The target is a BspC domain-containing protein from Chitinolyticbacter: MNRLLLPLLLAAPLLASAAEAPQAVSADVIRCYERLLERVPKRTPYSSILASESQLAAGQVERQRSAFSSRISQPVDARVIIRGTGWRERTEVPLWLKCGLNNGQIVTWEVEKRVSQNPS

The starting binder is a nanobody, numbered sequentially along its chain: QVKLEESGGGLVQAGGSLRLSCAASGRTDDIFLMGWFRQTPGKERELVAAIFQKSGSAHYADSVKGRFTISRDNAKSTVYLQMNSLKPEDTAVYYCAAVLESRAKIYWGPGTQVTVSS

A model of the two together, with the target as the first chain:
Amino acid sequence: MNRLLLPLLLAAPLLASAAEAPQAVSADVIRCYERLLERVPKRTPYSSILASESQLAAGQVERQRSAFSSRISQPVDARVIIRGTGWRERTEVPLWLKCGLNNGQIVTWEVEKRVSQNPS
Amino acid sequence: QVKLEESGGGLVQAGGSLRLSCAASGRTDDIFLMGWFRQTPGKERELVAAIFQKSGSAHYADSVKGRFTISRDNAKSTVYLQMNSLKPEDTAVYYCAAVLESRAKIYWGPGTQVTVSS
Repeated sequence: MNRLLLPLLLAAPLLASAAEAPQAVSADVIRCYERLLERVPKRTPYSSILASESQLAAGQVERQRSAFSSRISQPVDARVIIRGTGWRERTEVPLWLKCGLNNGQIVTWEVEKRVSQNPS
Repeated sequence: QVKLEESGGGLVQAGGSLRLSCAASGRTDDIFLMGWFRQTPGKERELVAAIFQKSGSAHYADSVKGRFTISRDNAKSTVYLQMNSLKPEDTAVYYCAAVLESRAKIYWGPGTQVTVSS
């Protein structure tokens, strides 16, 4: 019985091996956030949105074919979900920042008030 | 109230290199993310690379990983895109973008043309 060769420690991607290694952020999360920064003030009552670096790093990419959301039935093959906030009038509102992707391209998006732990 | 100025675009043969620069001026202390997008005629702008200004963490589109490197000089509020092993498919207008922490707005540069001939 050998526990041979478990030294898969070749974490070569740890380029920032210093104490402050940043958490990776998906390119899809960054693209979604930048798209929403452009679109949300033009298309919604929110004059601005914000997500911190840590909120972007915690952004989720769900790679599963489904309807985008309960309000938007567009079929998508991936969904990006980011915790953020929006500014509406003089009120800061917690938001889900959401993009739907097909073949790596954003085909739909939505911002949704965060009233539960999961977006609809 | 952020202005972005790109430089370094031009014509280059396939396999060659270019280095783009983007200098930010104005209210630069609030910039937390800078990046490069590119656009070909008739298509949406696509992300190429982005870098967080505080952590220095860099992120790339899959099509450019291993060939392009984004870097920053926070003392001058400048980001660079080193583009190596260029392909004709990299031909586009490259736009610098900056995102401010306190505001939900992207600031864009005027763009610089990169043309890669075969």

Every structure and every change in binding described here is a prediction, and none has been measured.

The first round makes S55K/S57R in the binder's CDR2. Ser55 hydrogen-bonds to target Glu53, while Ser57 only grazes target Pro22 and Gln23. Here the pair lowers predicted binding, so the starting design remains the baseline. The variant cannot be placed reliably on the target. A lysine near a glutamate sounds attractive, but a long, flexible side chain may be a poor substitute for serine's short hydrogen bond.

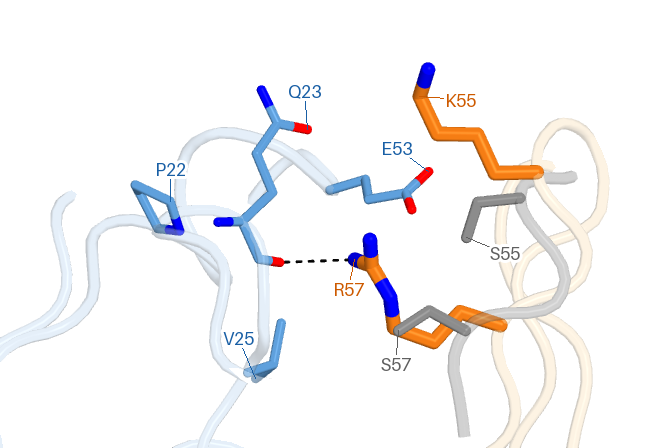
S55K/S57R beside target Pro22, Gln23, Val25 and Glu53, with old side chains gray, new ones orange and target residues blue. The close-ups each come from a single predicted structure, whose polar contacts are dashed; some don't hold up in repeat predictions, and the text doesn't count them.

Round two makes F52L/S102T/A104H. The binder's Phe52 rests against target Val25, Glu53 and Leu56; in CDR3, Ser102 has no steady partner and Ala104 meets target Ile49. With these swaps tried, binding to the target drops, per model. No dependable pose emerges. Leucine may cover less surface than the ring did, or histidine may crowd alanine's spot.

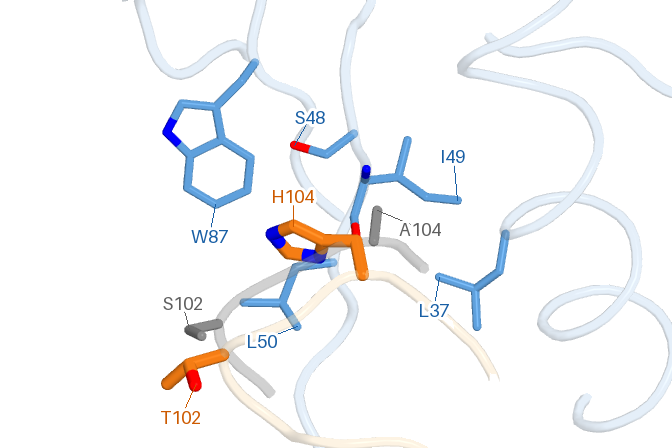
S102T/A104H with target Leu37, Ser48, Ile49, Leu50 and Trp87.

Round three makes E101S/A104G/I106L, all in CDR3. Glu101 brushes target Leu50, Ala104 sits on target Ile49, and Ile106 lies against target Glu34 and Leu37. In comparison to the baseline, the binder carrying these swaps shows a gain in predicted affinity, and all three carry forward. Ser101 still brushes Leu50, Gly104 lightly touches target Tyr33, Leu37, Ile49 and Leu50, and Leu106 keeps Leu37. These contacts do not explain the gain, though shedding a negative charge near a glutamate-bearing helix might help.

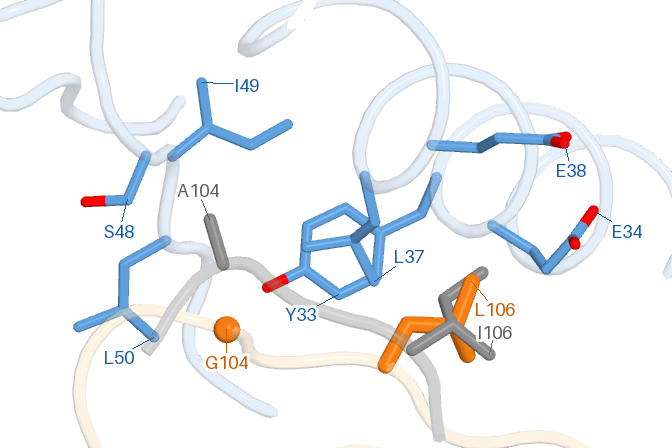
A104G/I106L among target Tyr33, Glu34, Leu37, Ile49 and Leu50.

Round four makes S55T/V99A/S101I. Ser55 bonds to target Glu53, Val99 in CDR3 presses on target Leu37, and Ser101 skims target Leu50. Here the swaps sharply lower predicted binding, and the bound arrangement becomes uncertain. Alanine could leave a gap at Leu37, while branched threonine and isoleucine could need more room than the serines.

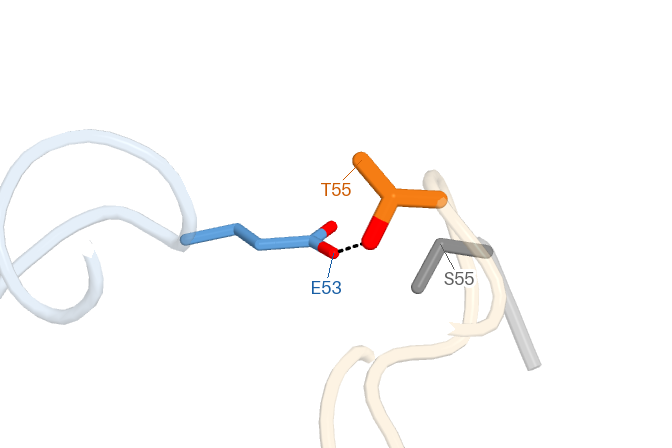
S55T next to target Glu53.

Round five makes F52I/V99L/G104Q. Phe52 covers target Val25, Glu53 and Leu56, Val99 meets target Leu37, and Gly104 lies lightly against the surface around target Ile49. When this set is tried, modelled binding drops steeply. With no trustworthy structure, loss of the aromatic ring and crowding in CDR3 are both plausible causes.

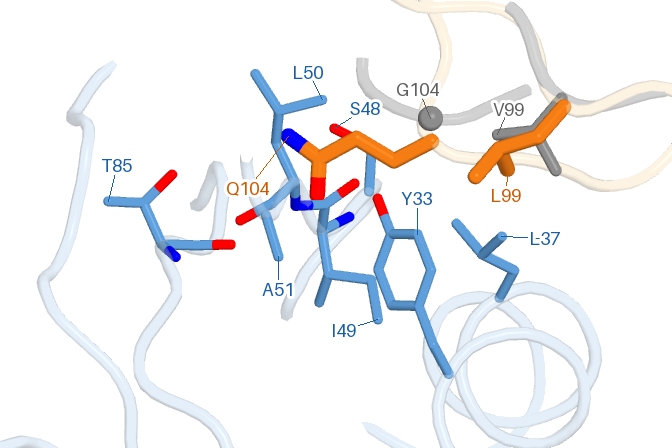
V99L/G104Q laid onto the earlier design's pose, near target Tyr33, Leu37, Ile49 and Leu50.

Round six makes A50Y/F52Y/R103N. In CDR2, Ala50 touches target Ile30 and Phe52 spans target Val25, Glu53 and Leu56; Arg103 in CDR3 leans on target Trp87. Compared with the baseline, this binder shows a large loss of predicted affinity. Its contacts cannot be assigned. A tyrosine in the space of an alanine methyl is a natural suspect, but the other swaps may contribute.

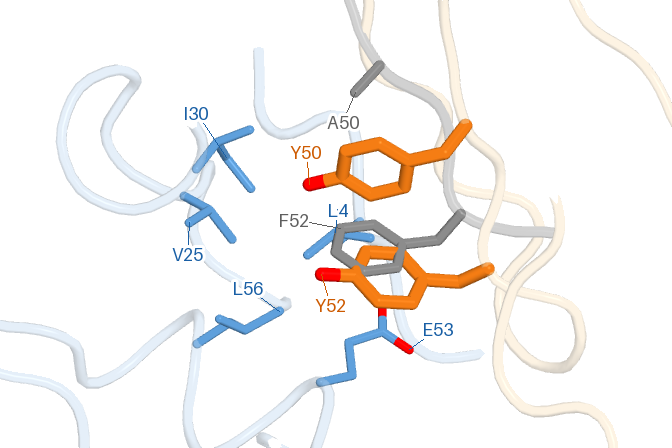
A50Y/F52Y with target Val25, Ile30, Glu53 and Leu56.

Round seven makes F32Y/K54E. Phe32 in CDR1 lies against target Ser52, Glu53 and Leu56, while Lys54 in CDR2 has no lasting contact. Here the pair greatly raises predicted binding and joins the baseline. Tyr32 takes different partners, hydrogen-bonding to target Tyr33 and the backbone of target Ala51 while resting on target Leu50. The binder's Leu33 also gains contact with target Tyr33, and Glu54 stays unpartnered. The added hydroxyl probably anchors the ring in a new position, although a charge effect from K54E cannot be excluded.

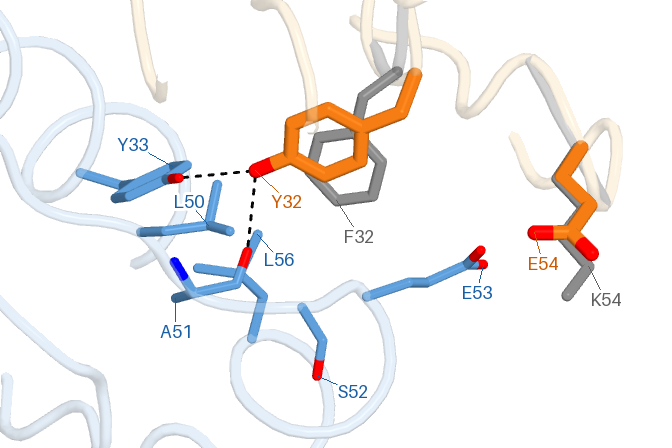
F32Y/K54E with target Tyr33, Leu50, Ala51, Ser52, Glu53 and Leu56.

Round eight makes R103N alone. In this baseline, Arg103 just grazes target Ser48. With asparagine tried, binding drops, per model, so arginine stays. Asn103 forms a backbone hydrogen bond to Ser48, which does not account for the loss. Perhaps arginine's length or charge is useful; an extra hydrogen bond is no guarantee of improvement.

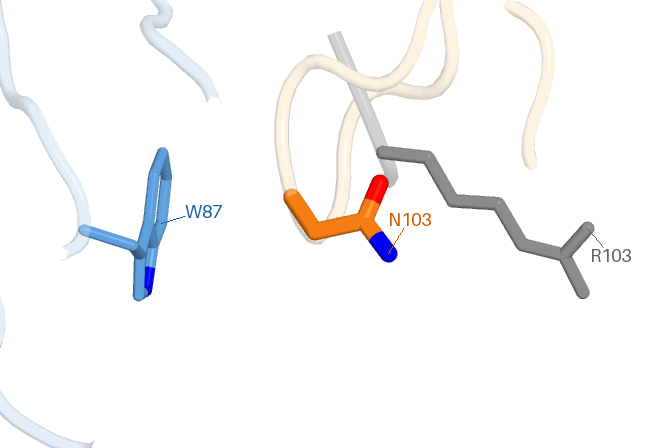
R103N beside target Trp87.

Round nine makes Y32L/F52L/V99D. Tyr32 bonds to target Tyr33 and Ala51, Phe52 covers target Val25, Glu53 and Leu56, and Val99 touches target Leu37. Against the baseline, the variant shows a large loss of computed affinity and has no convincing pose. Leucine cannot supply tyrosine's side-chain hydrogen bonds, and aspartate would put a charge against a hydrophobic residue, so several penalties may add up.

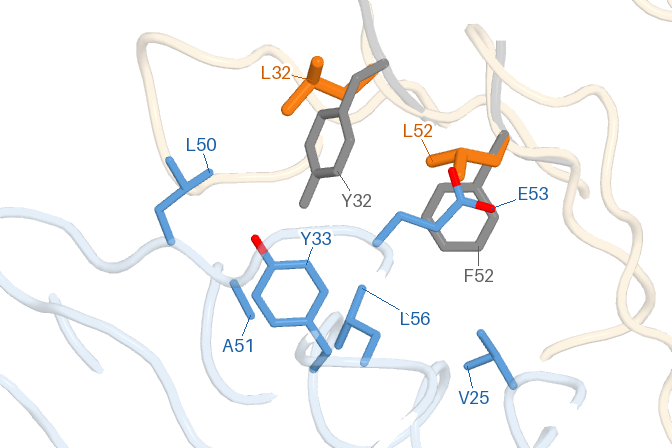
Y32L/F52L overlaid on the earlier pose, with target Val25, Tyr33, Leu50, Ala51, Glu53 and Leu56.

Round ten makes S101F, at a CDR3 serine in slight contact with target Leu50. Here the swap strongly lowers predicted binding. The phenylalanine cannot be located with confidence, but the loss belongs to this one change. A residue that hardly meets the target may still have little room to grow, or may help shape its loop.

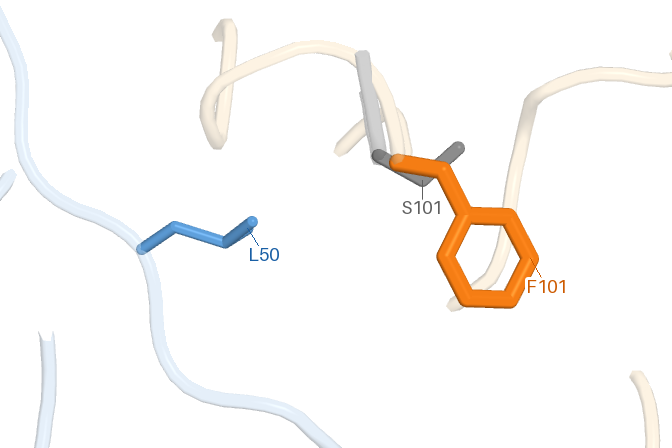
S101F near target Leu50.

Round eleven makes S55I/L106F. Ser55 hydrogen-bonds to target Glu53, and Leu106 rests on target Leu37 and Glu38. On trying the pair, modelled binding drops, and neither swap is kept. Ile55 lies against Glu53 and makes a backbone hydrogen bond to it, while Phe106 covers target Tyr33, Glu34 and Leu37. Elsewhere, binder Phe52 gains target Ala57, but binder Tyr32 trades target Leu50 for Ser52 and Glu53. The binder's Leu33 and Val99 also lose target Tyr33 and Leu37, respectively. The larger side chains seem to win contacts at their neighbours' expense.

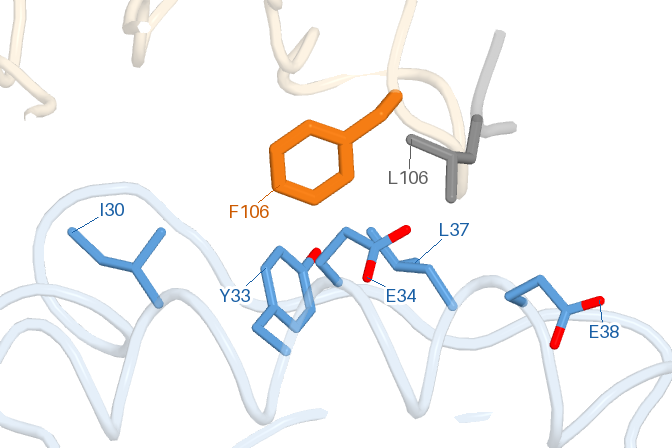
L106F against target Ile30, Tyr33, Glu34, Leu37 and Glu38.

Round twelve makes Y32D. The binder's tyrosine rests on target Leu50 and bonds to target Tyr33 and Ala51. In comparison to the baseline, the binder carrying aspartate shows a large loss of predicted affinity, with no settled pose. Aspartate can accept hydrogen bonds, but it is probably too short to reach the same partners and offers no ring to Leu50.

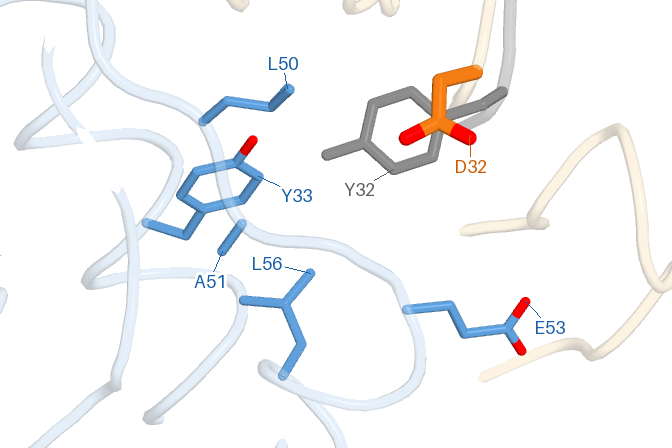
Y32D amid target Tyr33, Leu50, Ala51, Glu53 and Leu56.

Round thirteen makes L33T/L100Y. Leu33 in CDR1 contacts target Tyr33, and Leu100 in CDR3 skims target Leu50. Here the two swaps lower predicted binding by a wide margin and leave the structure in doubt. Threonine may give up hydrophobic contact with Tyr33, or the new tyrosine may disturb CDR3.

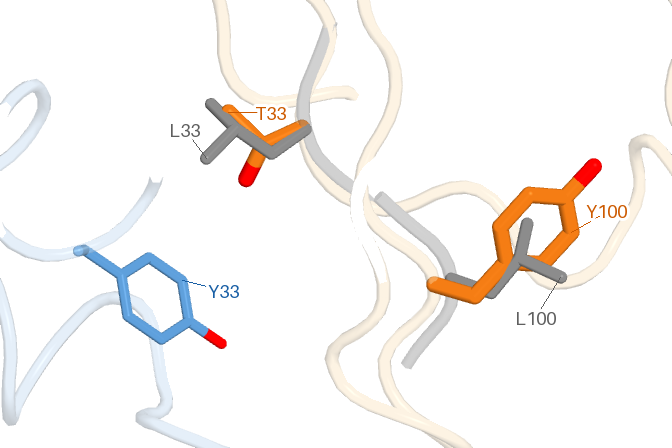
L33T/L100Y placed on the earlier pose, with target Tyr33.

Round fourteen makes Y32W, replacing the ring that links target Tyr33, Leu50 and Ala51. With tryptophan tried, binding drops heavily, per model. No reliable contacts can be read. Being aromatic is apparently not enough at this position: tryptophan is bulkier and lacks the hydroxyl at tyrosine's tip.

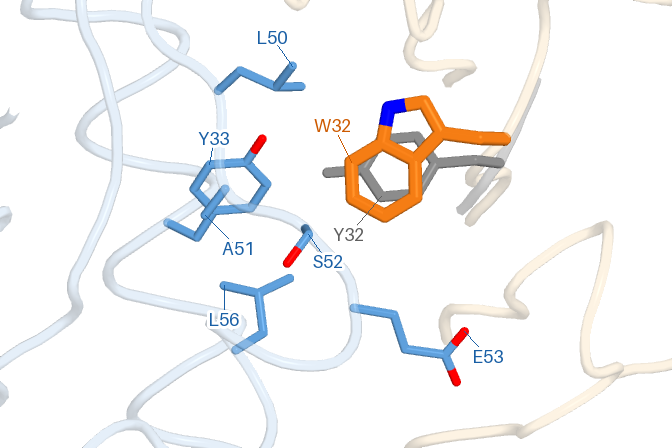
Y32W with target Tyr33, Leu50, Ala51, Ser52, Glu53 and Leu56.

Round fifteen makes Y32W/F52R/R103N. Tyr32 engages target Tyr33, Leu50 and Ala51, Phe52 spans target Val25, Glu53 and Leu56, and Arg103 brushes target Ser48. Relative to the baseline, this binder shows a large loss of expected affinity, and its placement is unresolved. Y32W and R103N each score as unfavorable alone, so the result says little about arginine at 52 except that it does not rescue them.

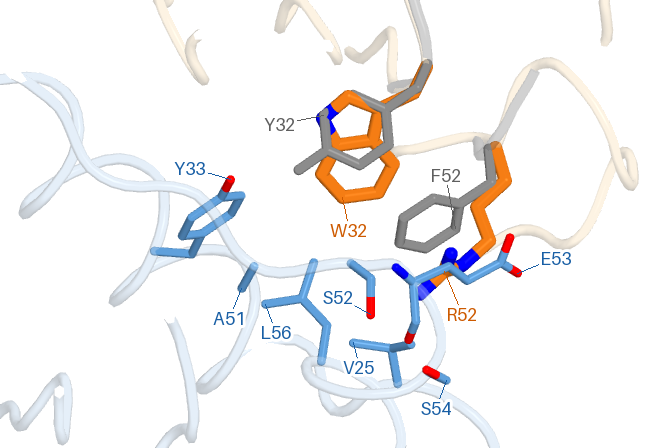
Y32W/F52R superimposed on the earlier pose, near target Val25, Tyr33, Ala51, Glu53 and Leu56.

Round sixteen makes Y32W/S57L/V99S. Tyr32 holds the same partners, Ser57 lightly touches target Glu53, and Val99 sits on target Leu37. Here the combination greatly lowers computed binding, with no clear bound arrangement. Tryptophan could account for that by itself, and a small polar serine may also weaken the contact with Leu37.

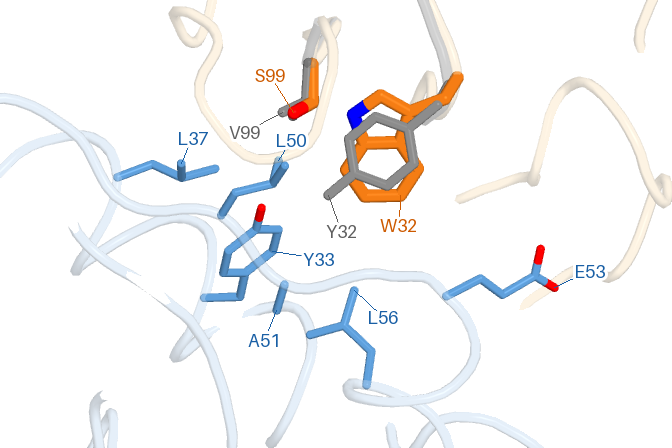
Y32W/V99S laid onto the earlier pose, with target Tyr33, Leu37, Leu50 and Ala51.

Round seventeen makes H59L in CDR2. His59 lies against target Ala24, Val25 and Ile30 and hydrogen-bonds to the Val25 backbone. When leucine is tried, binding rises substantially, per model, and the swap enters the baseline. Leu59 nestles against target Val25, Ala27 and Ile30. The hydrogen bond and the Ala24 contact are gone, and binder Ala50 no longer meets Ile30. This nonpolar patch probably suits leucine better, since histidine must shed bound water to sit there and its hydrogen bond may not repay that cost.

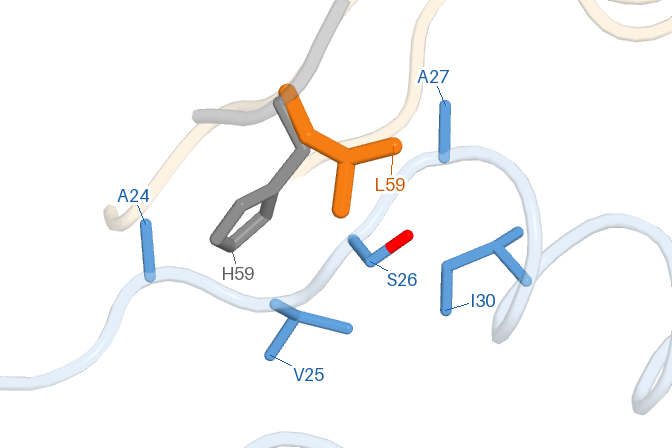
H59L beside target Ala24, Val25, Ser26, Ala27 and Ile30.

Round eighteen makes F52I/S57G/V99T. Phe52 rests on target Val25, Glu53 and Leu56, Ser57 grazes that same Glu53, and Val99 meets target Leu37. Compared with the baseline, the binder carrying these swaps shows a large loss of predicted affinity and cannot be positioned reliably. The missing ring, a looser CDR2 and a hydroxyl against Leu37 are all possible reasons.

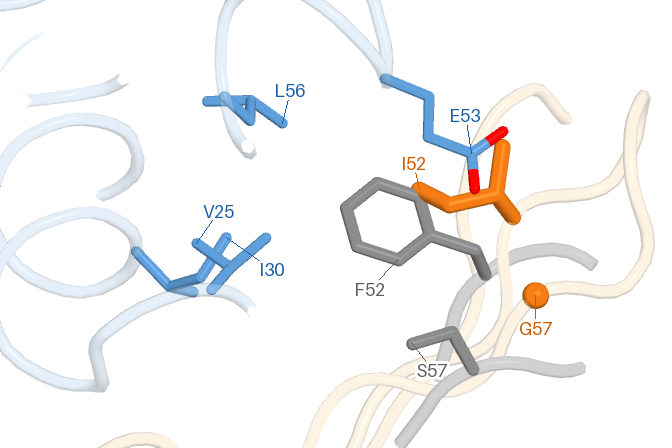
F52I/S57G with target Val25, Ile30, Glu53 and Leu56.

The best design is the baseline from round seventeen, which carries F32Y/K54E/H59L/E101S/A104G/I106L and is predicted to bind far better than the start. Its sequence is: QVKLEESGGGLVQAGGSLRLSCAASGRTDDIYLMGWFRQTPGKERELVAAIFQESGSALYADSVKGRFTISRDNAKSTVYLQMNSLKPEDTAVYYCAAVLSSRGKLYWGPGTQVTVSS

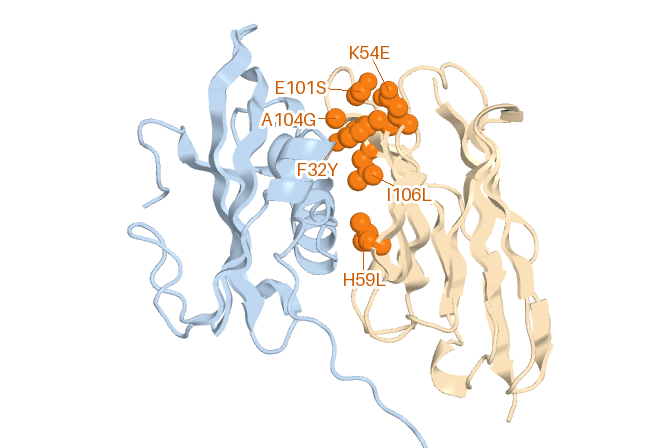
The whole final complex, with the target pale blue, the binder pale orange and side chains that differ from the start as orange spheres.

The final interface is modelled with confidence, and the predictions favor a binder that covers the target's hydrophobic patches with closely fitting side chains and a few well-placed polar groups. The clearest preferences are leucine at binder position 59, against target Val25, Ala27 and Ile30, and tyrosine at 32, with its ring on target Leu50 and hydrogen bonds to target Tyr33 and Ala51. Phenylalanine at 52, over target Val25, Glu53 and Leu56, and valine at 99, on target Leu37, also look worth keeping: every variant replacing them fares worse, though neither is changed alone.

Around these, the favored design has Leu33 on target Tyr33, Ser55 bonded to target Glu53, Leu106 on target Leu37, and Arg103 on target Trp87 with a backbone hydrogen bond to target Ser48. The framework adds contacts that no round tests: Phe37 and Trp108 on target Glu34, Leu47 on target Ala27, Ile30 and Arg31, and a salt bridge from Glu44 to target Arg35.

The predictions argue directly against aspartate or tryptophan at binder position 32, phenylalanine at 101 and asparagine at 103. More tentatively, since the evidence comes from combined swaps, they disfavor extra bulk at 50, 55, 104 and 106, and polar side chains at 99. They favor keeping 101 and 104 small, and judging each new contact by what it displaces.